# Changes to a minibinder against HscB

The target was the Fe-S protein assembly co-chaperone HscB from Planctomycetota.

Target sequence: MDSPIGCATCGALGQLPAGNVDCFTLFGLPHRFEVDLKALHTRLLTLSRVVHPDVAGVATPEKREQALRLSSELNRAYETLRDPVARAEYLLHLAGGPSASDDKSVPPELLSEVMTLREEIEEATTGGNGQALRSLKTDLAARRESGMAQLAALVEGIETPGEAGEQGRKRLRVALNVIKYWSNLLERIPAAAPI

Starting binder sequence: SAEEAEEALRELIAAVEDPEKRERLARELMELFRKLSPAEKRKVLEYIEWFKELGVPVENALIGLGFLMRPKGETEEGFIARLRAAQQ

The predicted pose of the binder on its target:
Amino acid sequence: MDSPIGCATCGALGQLPAGNVDCFTLFGLPHRFEVDLKALHTRLLTLSRVVHPDVAGVATPEKREQALRLSSELNRAYETLRDPVARAEYLLHLAGGPSASDDKSVPPELLSEVMTLREEIEEATTGGNGQALRSLKTDLAARRESGMAQLAALVEGIETPGEAGEQGRKRLRVALNVIKYWSNLLERIPAAAPI
Amino acid sequence: SAEEAEEALRELIAAVEDPEKRERLARELMELFRKLSPAEKRKVLEYIEWFKELGVPVENALIGLGFLMRPKGETEEGFIARLRAAQQ
């Protein structure tokens, strides 16, 4: 599927759609969780060249401003689709599901786990225990990766009609909220080589 | 400060909508809080601020704070069950 703003393969310039265009449609990609990141980046580069004001051959100030807006939209859409968590959040939004602001639910026992892990990070930091910090970082990264591995399957349940779809959207919302806790804890580990 | 922590905890408990539940939680949690050292009280304030940053729902935050303040020797599962019963 080609982009409405241009051909991602040949670079032929299209027209900007009049309405709101979602990130998948902007890149000419199917509305699925699975995204080929190399193909996405290639489409970004091709479409960016097509719409860039210096290359597009724009004749008027109005068309130049449009080209700048399209370039900005392409970059924002790219950032949304390249990250699996942001992509799942976006798909949930498109399905009419709750945002993080609407629904902060997590499993009941998660908060005690998160508090215990935070205390372990602070103790290892205060004690200068680099080995404990590396072990905690590995554990938290694994917890986050495990949560991310569930996203593809959870996204499949968000478009179902009726109560089953509401439950699917709720399950995805909860999974995304949990991932946020692991990410927050990872940010609290003092400087070490990036993973 | 210890005073800021007490005010923050009272404010959080006040956000519980059910008056009977609010009163039971206030009794349980404020008793535990008063027995804390000043350092432990400052830790409670740190967690209240962190829970606000994360947007933790009030009832879940109170369970977590109860865990933080729980008497030595009580299991996490046993204490959480008791707090959930107090919220009934």

All structures and binding effects were computed rather than measured, and may be mistaken.

## Y47V/W50F

Y47V/W50F was predicted to bind far worse than the starting design, which remained the parent. In binder helix 3, Y47 had lain against target M115, R118 and E119, hydrogen bonding to E119 and the M115 backbone. W50 had covered target V114, R118 and L185 and hydrogen bonded to N184. With two smaller side chains, neither able to form those bonds, the binder could not be placed reliably.

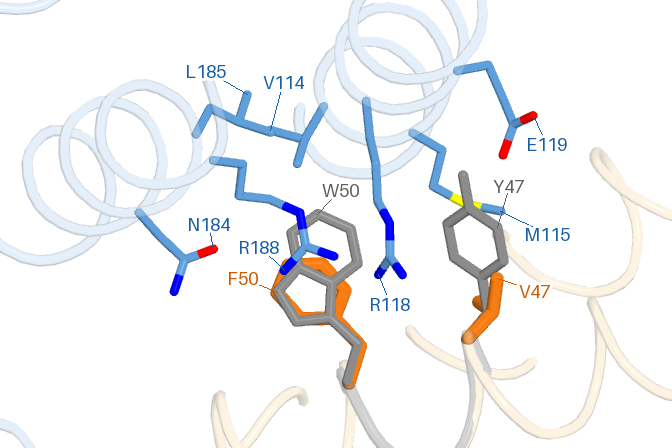
Y47V/W50F laid onto the parent's pose near target M115, R118, E119 and N184, with old side chains gray, new ones orange and target residues blue. These views use one predicted model apiece and draw its polar contacts as dashes; only those that persist from model to model count as bonds in the text.

## E46S

E46S was far superior by the score and became the parent. In helix 3, E46 had held a negative charge close to target E122. Serine removed that pairing and hydrogen bonded to target R118, a plausible source of the gain. Elsewhere, binder E53 gained a hydrogen bond to target N184 and binder F79 settled against target L111 and S112, while binder Y47 lost some contact.

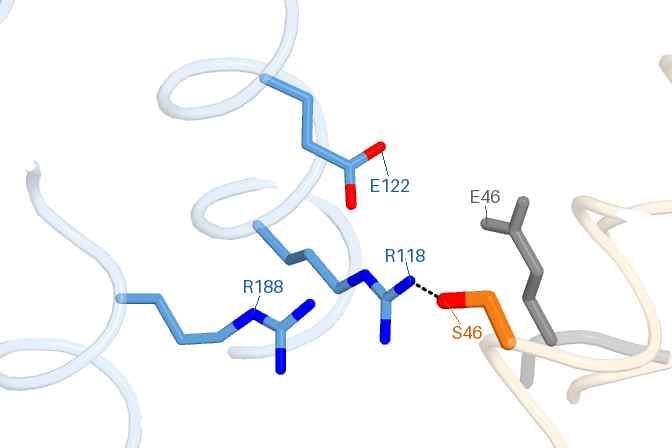
E46S with target R118, E122 and R188.

## F51W/I80G

Predicted binding was much worse with F51W/I80G, and the parent was kept. F51 in helix 3 had rested on target L111 and M115, and I80 in helix 5 on target E109 and S112. Neither replacement held a steady contact, and the binder shifted, losing its salt bridge from K43 to target E119. Excess bulk at 51, the missing side chain at 80, or both may have been responsible.

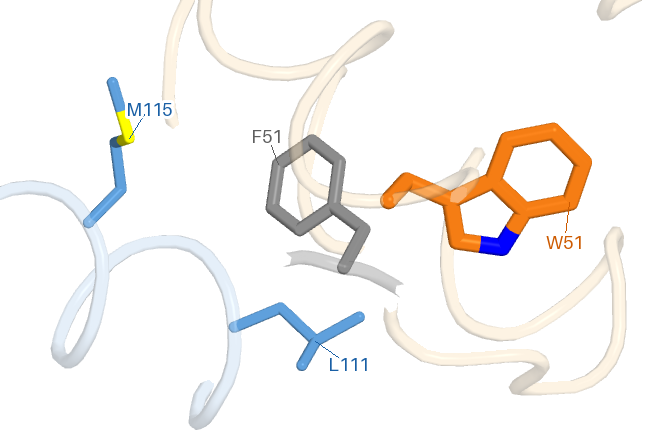
F51W with target L111 and M115.

## V56E/F79V

V56E/F79V was far inferior by the score and was dropped. Loop residue V56 had contacted target L111 and Y181; glutamate kept Y181 and hydrogen bonded to it, but left L111. In helix 5, valine lost the hold F79 had on target L111, S112 and M115, and the pose shifted. Both changes withdrew nonpolar surface from target L111, which probably outweighed the new bond.

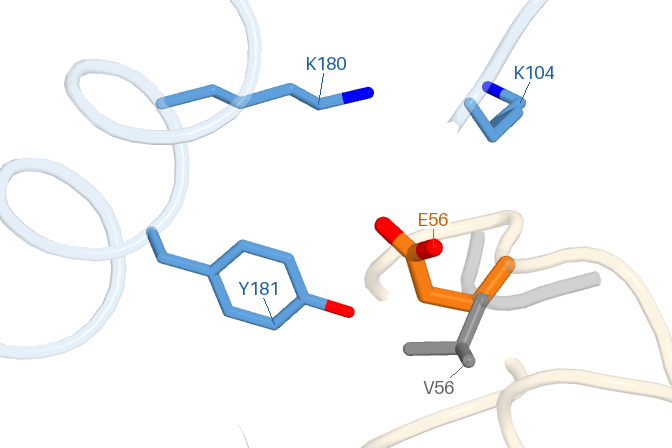
V56E near target K104, K180 and Y181, with the parent laid onto the new pose.

## V58A/F67Y

V58A/F67Y, both in helix 4, was predicted to bind better and was carried forward. Position 58 had no steady target contact before or after, and both rings at 67 only grazed target M115. The contacts did not explain the gain, and neither change could be credited separately.

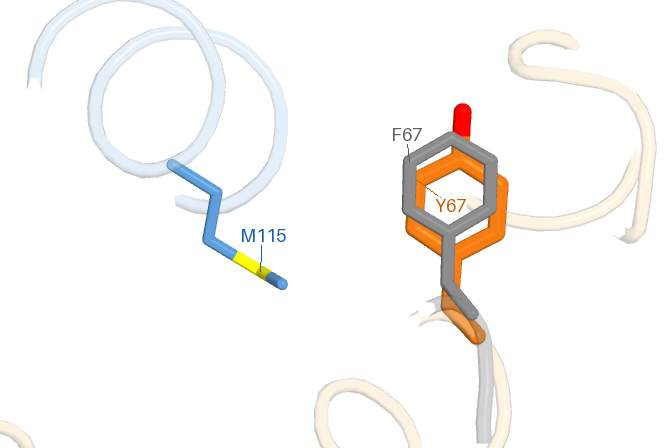
F67Y beside target M115.

## N60Q

By the score, N60Q was far inferior to the new parent and was set aside. In helix 4, N60 had brushed target L111, and the longer glutamine also faintly reached target K104, S105 and V106. Meanwhile, binder V56 lost target L111, and binder F79 lost target L111 and S112. The variant appeared to trade firm packing for marginal contacts.

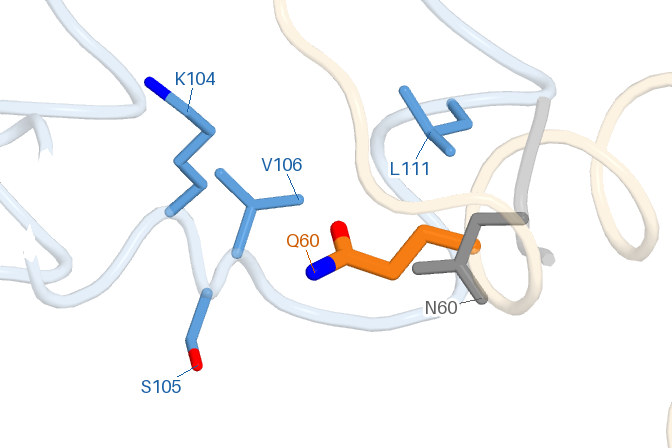
N60Q with target K104, S105, V106 and L111.

## W50F

W50F alone was predicted to bind far worse and was not kept. The tryptophan had spanned target V114, M115, R118 and L185 while hydrogen bonding to N184. Phenylalanine has a smaller ring and no NH donor, and it gave no dependable pose. An aromatic ring as such seemed insufficient here.

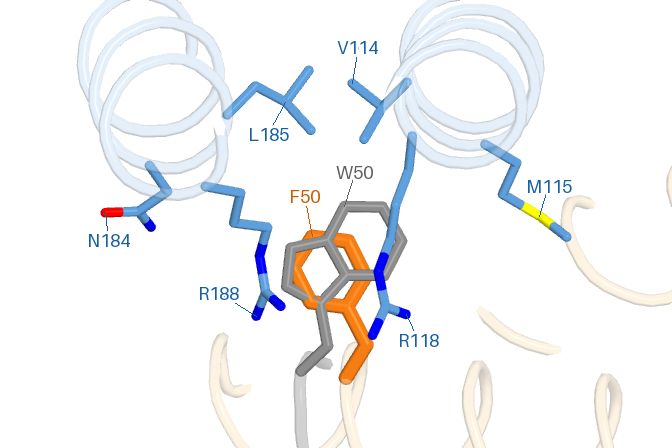
W50F among target V114, M115, R118, N184 and L185.

## Q87R

Q87R, near the end of helix 5, was greatly inferior by the score, so the parent stood. Q87 had hydrogen bonded to the backbone of target V106 and leaned on P108. Arginine made no lasting contact, and binder F79 also came away from target L111, S112 and M115. The glutamine may have helped pin helix 5 in place.

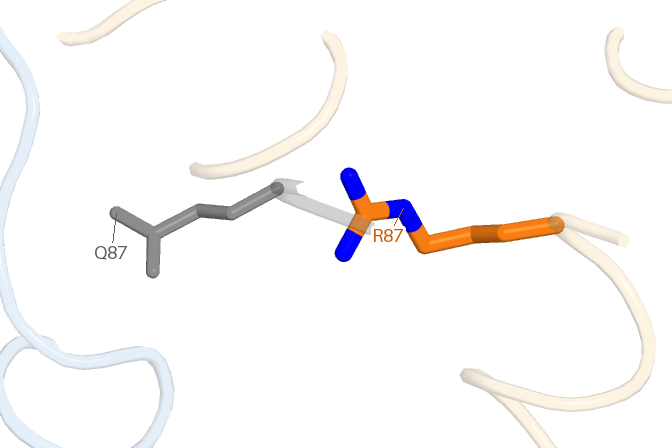
Q87R, with the parent laid onto the new pose.

## F51M

The F51M variant was predicted to bind much worse and was discarded. F51 had sat against target L111 and M115, whereas with methionine the binder's placement became uncertain. Together with the earlier variant containing F51W, this suggested that the site favored the size and flat shape of a phenyl ring over hydrophobicity alone.

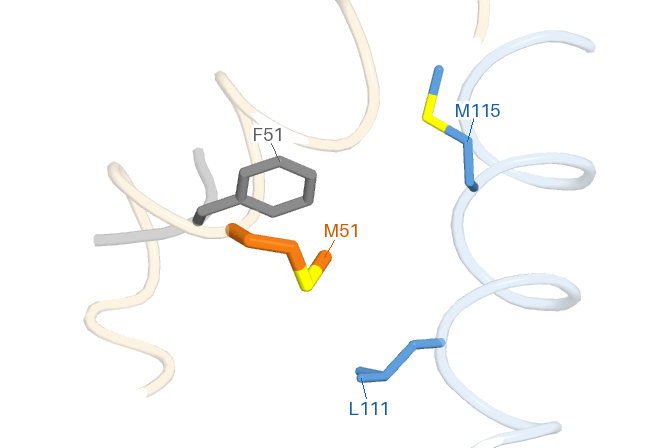
F51M with target L111 and M115.

## N60Q/G66D

N60Q/G66D, in helix 4, was superior by the score and became the parent. Q60 only skimmed target L111, as N60 had, and neither residue at 66 steadily touched the target. Binder V56 lost its contact with target Y181. Since N60Q alone had been far inferior on the same parent, G66D made the difference, at least alongside Q60. The contacts did not show why.

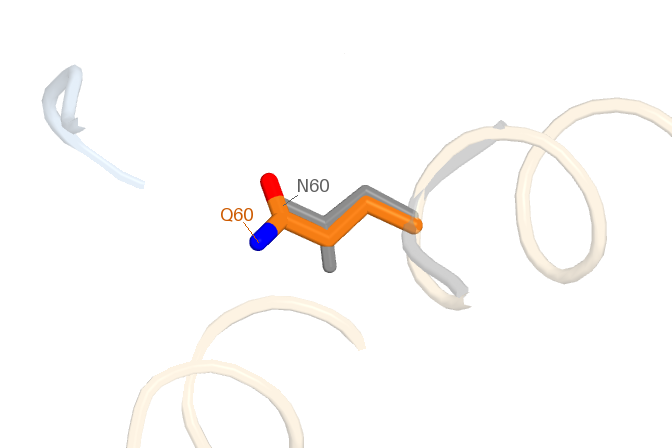
N60Q in close-up.

## E76A/R84S

With E76A/R84S, predicted binding was far worse, and neither change was retained. In helix 5, E76 had hydrogen bonded to target S112, while R84 had lain on target P108 and formed a salt bridge with E109. Alanine made no steady contact, and serine scarcely reached P108. Losing these polar links likely loosened the helix. Binder E53 also ended up near the like charge of target E187.

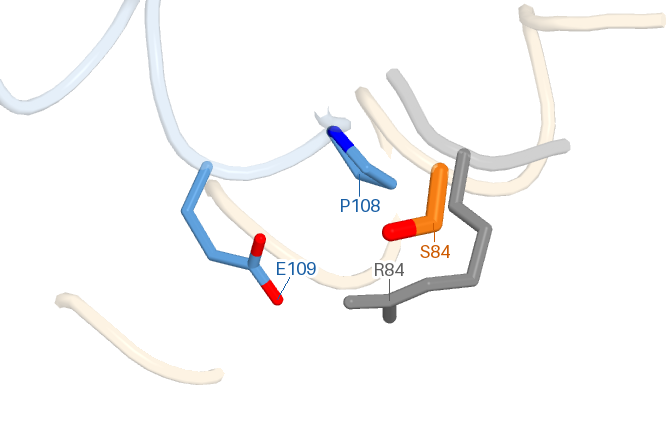
R84S with target P108 and E109.

## G55Q/G64L

G55Q/G64L was about level by the score, and the parent was kept. Each glycine had made only glancing contact, whereas Q55 in the loop rested against target K104 and L64 in helix 4 against target M115. However, binder W50 lost target M115, binder F51 lost target L111, and binder E53 lost a backbone hydrogen bond with target K180. The gains and losses may have cancelled.

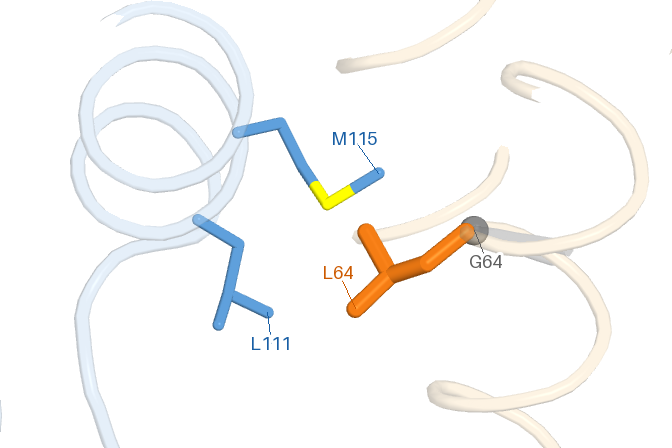
G64L with target L111 and M115.

## W50Q/F51W

W50Q/F51W was predicted to bind far worse and was dropped. In the parent, these neighbors together covered target L111, V114, M115, R118, L185 and R188, with W50 hydrogen bonding to target N184. The variant had no trustworthy pose. Glutamine can donate a hydrogen bond but lacks the broad indole face, and a tryptophan one position along apparently could not compensate.

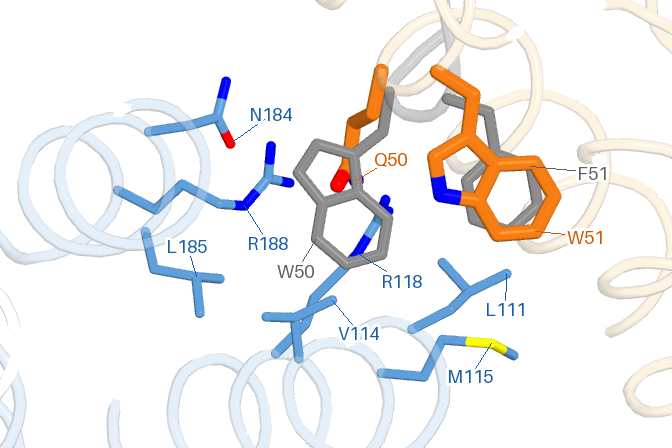
W50Q/F51W laid onto the parent's pose near target L111, V114, M115, R118 and N184.

## E76K/L83Q

The helix 5 pair E76K/L83Q was far inferior by the score and was not adopted. K76 still touched target S112 but lacked the hydrogen bond E76 had made. L83 had contacted target P108 and L111, and the polar glutamine kept only P108. Binder I80 and Q87 also lost packing, suggesting that the helix sat less snugly, though the two changes could not be separated.

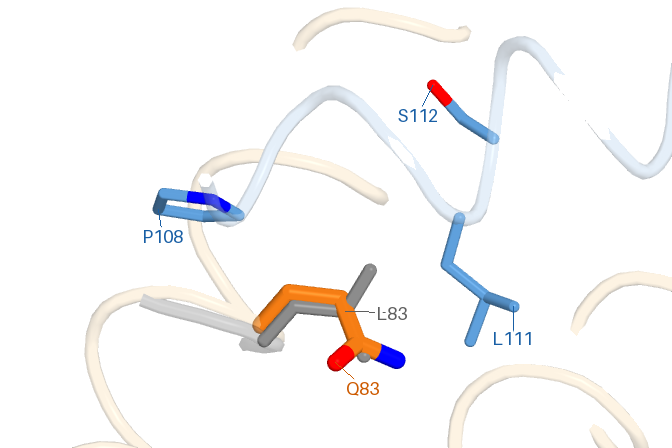
L83Q with target P108, L111 and S112.

## K43F

K43F was predicted to bind much worse, leaving the parent in place. In helix 3, K43 had formed a salt bridge with target E119. Phenylalanine found no steady contact, and the binder adopted a different pose. The charge pair probably helped orient the helix beside this acidic part of the target.

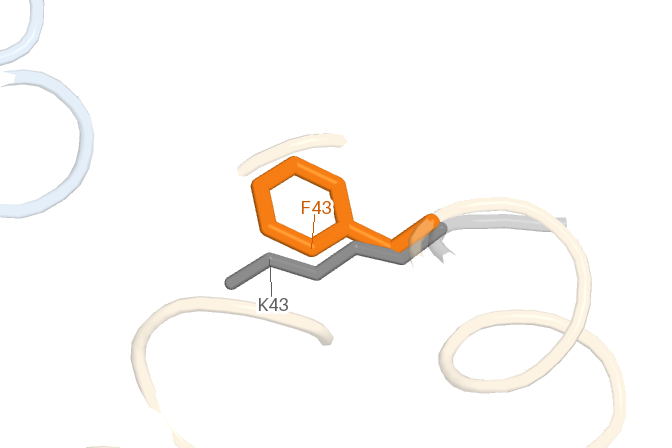
K43F, with the parent laid onto the new pose.

## S46E/I80W

By the score, S46E/I80W was far inferior, and it was not kept. Glutamate at 46 gave up the hydrogen bond to target R118 and again lay near target E122. At 80, tryptophan kept target E109 but exchanged S112 for P108, and binder W50 and F51 each lost some packing. Renewed repulsion fitted the earlier E46S result, although the bulky W80 may also have contributed.

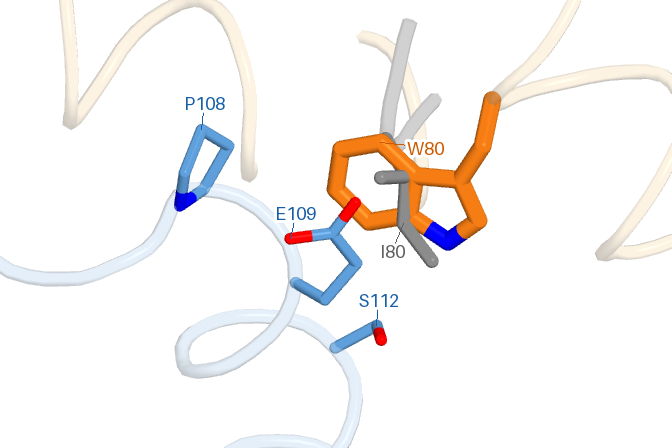
I80W with target P108, E109 and S112.

## Final design: E46S/V58A/N60Q/G66D/F67Y

The best design was the parent established by N60Q/G66D. It was predicted to bind far better than the starting design, and its interface was modelled with confidence.

Final binder sequence: SAEEAEEALRELIAAVEDPEKRERLARELMELFRKLSPAEKRKVLSYIEWFKELGVPAEQALIGLDYLMRPKGETEEGFIARLRAAQQ

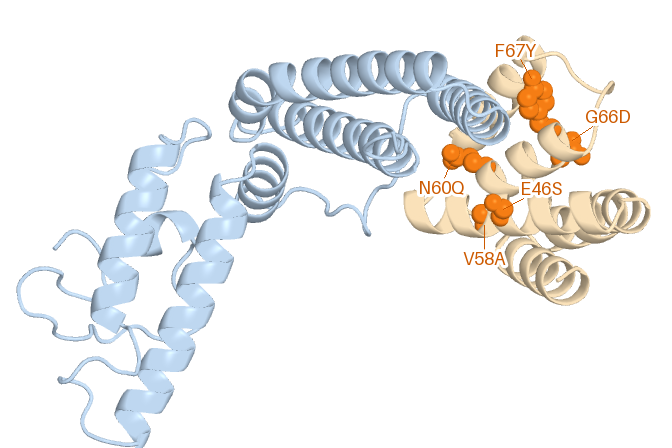
The whole final complex, with the target pale blue, the binder pale orange and the side chains that differ from the start as orange spheres.

## What the predictions favored

The predictions favored an aromatic core, binder Y47, W50, F51 and F79, over the target surface around L111, V114, M115, R118 and L185. Single changes gave the clearest support for tryptophan at 50, with its broad ring and hydrogen bond to target N184, and for phenylalanine at 51. Aliphatic binder residues L54, V56, I80 and L83 extended the packing, though none was tested alone.

Around this core, the favored binder had a positive side chain at 43 for target E119, a small neutral hydrogen-bonding one at 46 for target R118, and glutamine at 87 for the target V106 backbone. Paired changes also pointed, less directly, to glutamate at 76 for target S112 and arginine at 84 for target E109. The retained helix 4 changes barely met the target and offered no contact rule, and Q60 was favored only with D66.

The predictions argued against placing a negative charge beside target E122, resizing the core aromatics, putting polar side chains in place of those covering target L111, and removing the surrounding salt bridges and hydrogen bonds. Extra peripheral contacts brought no predicted benefit when core packing was lost along with them.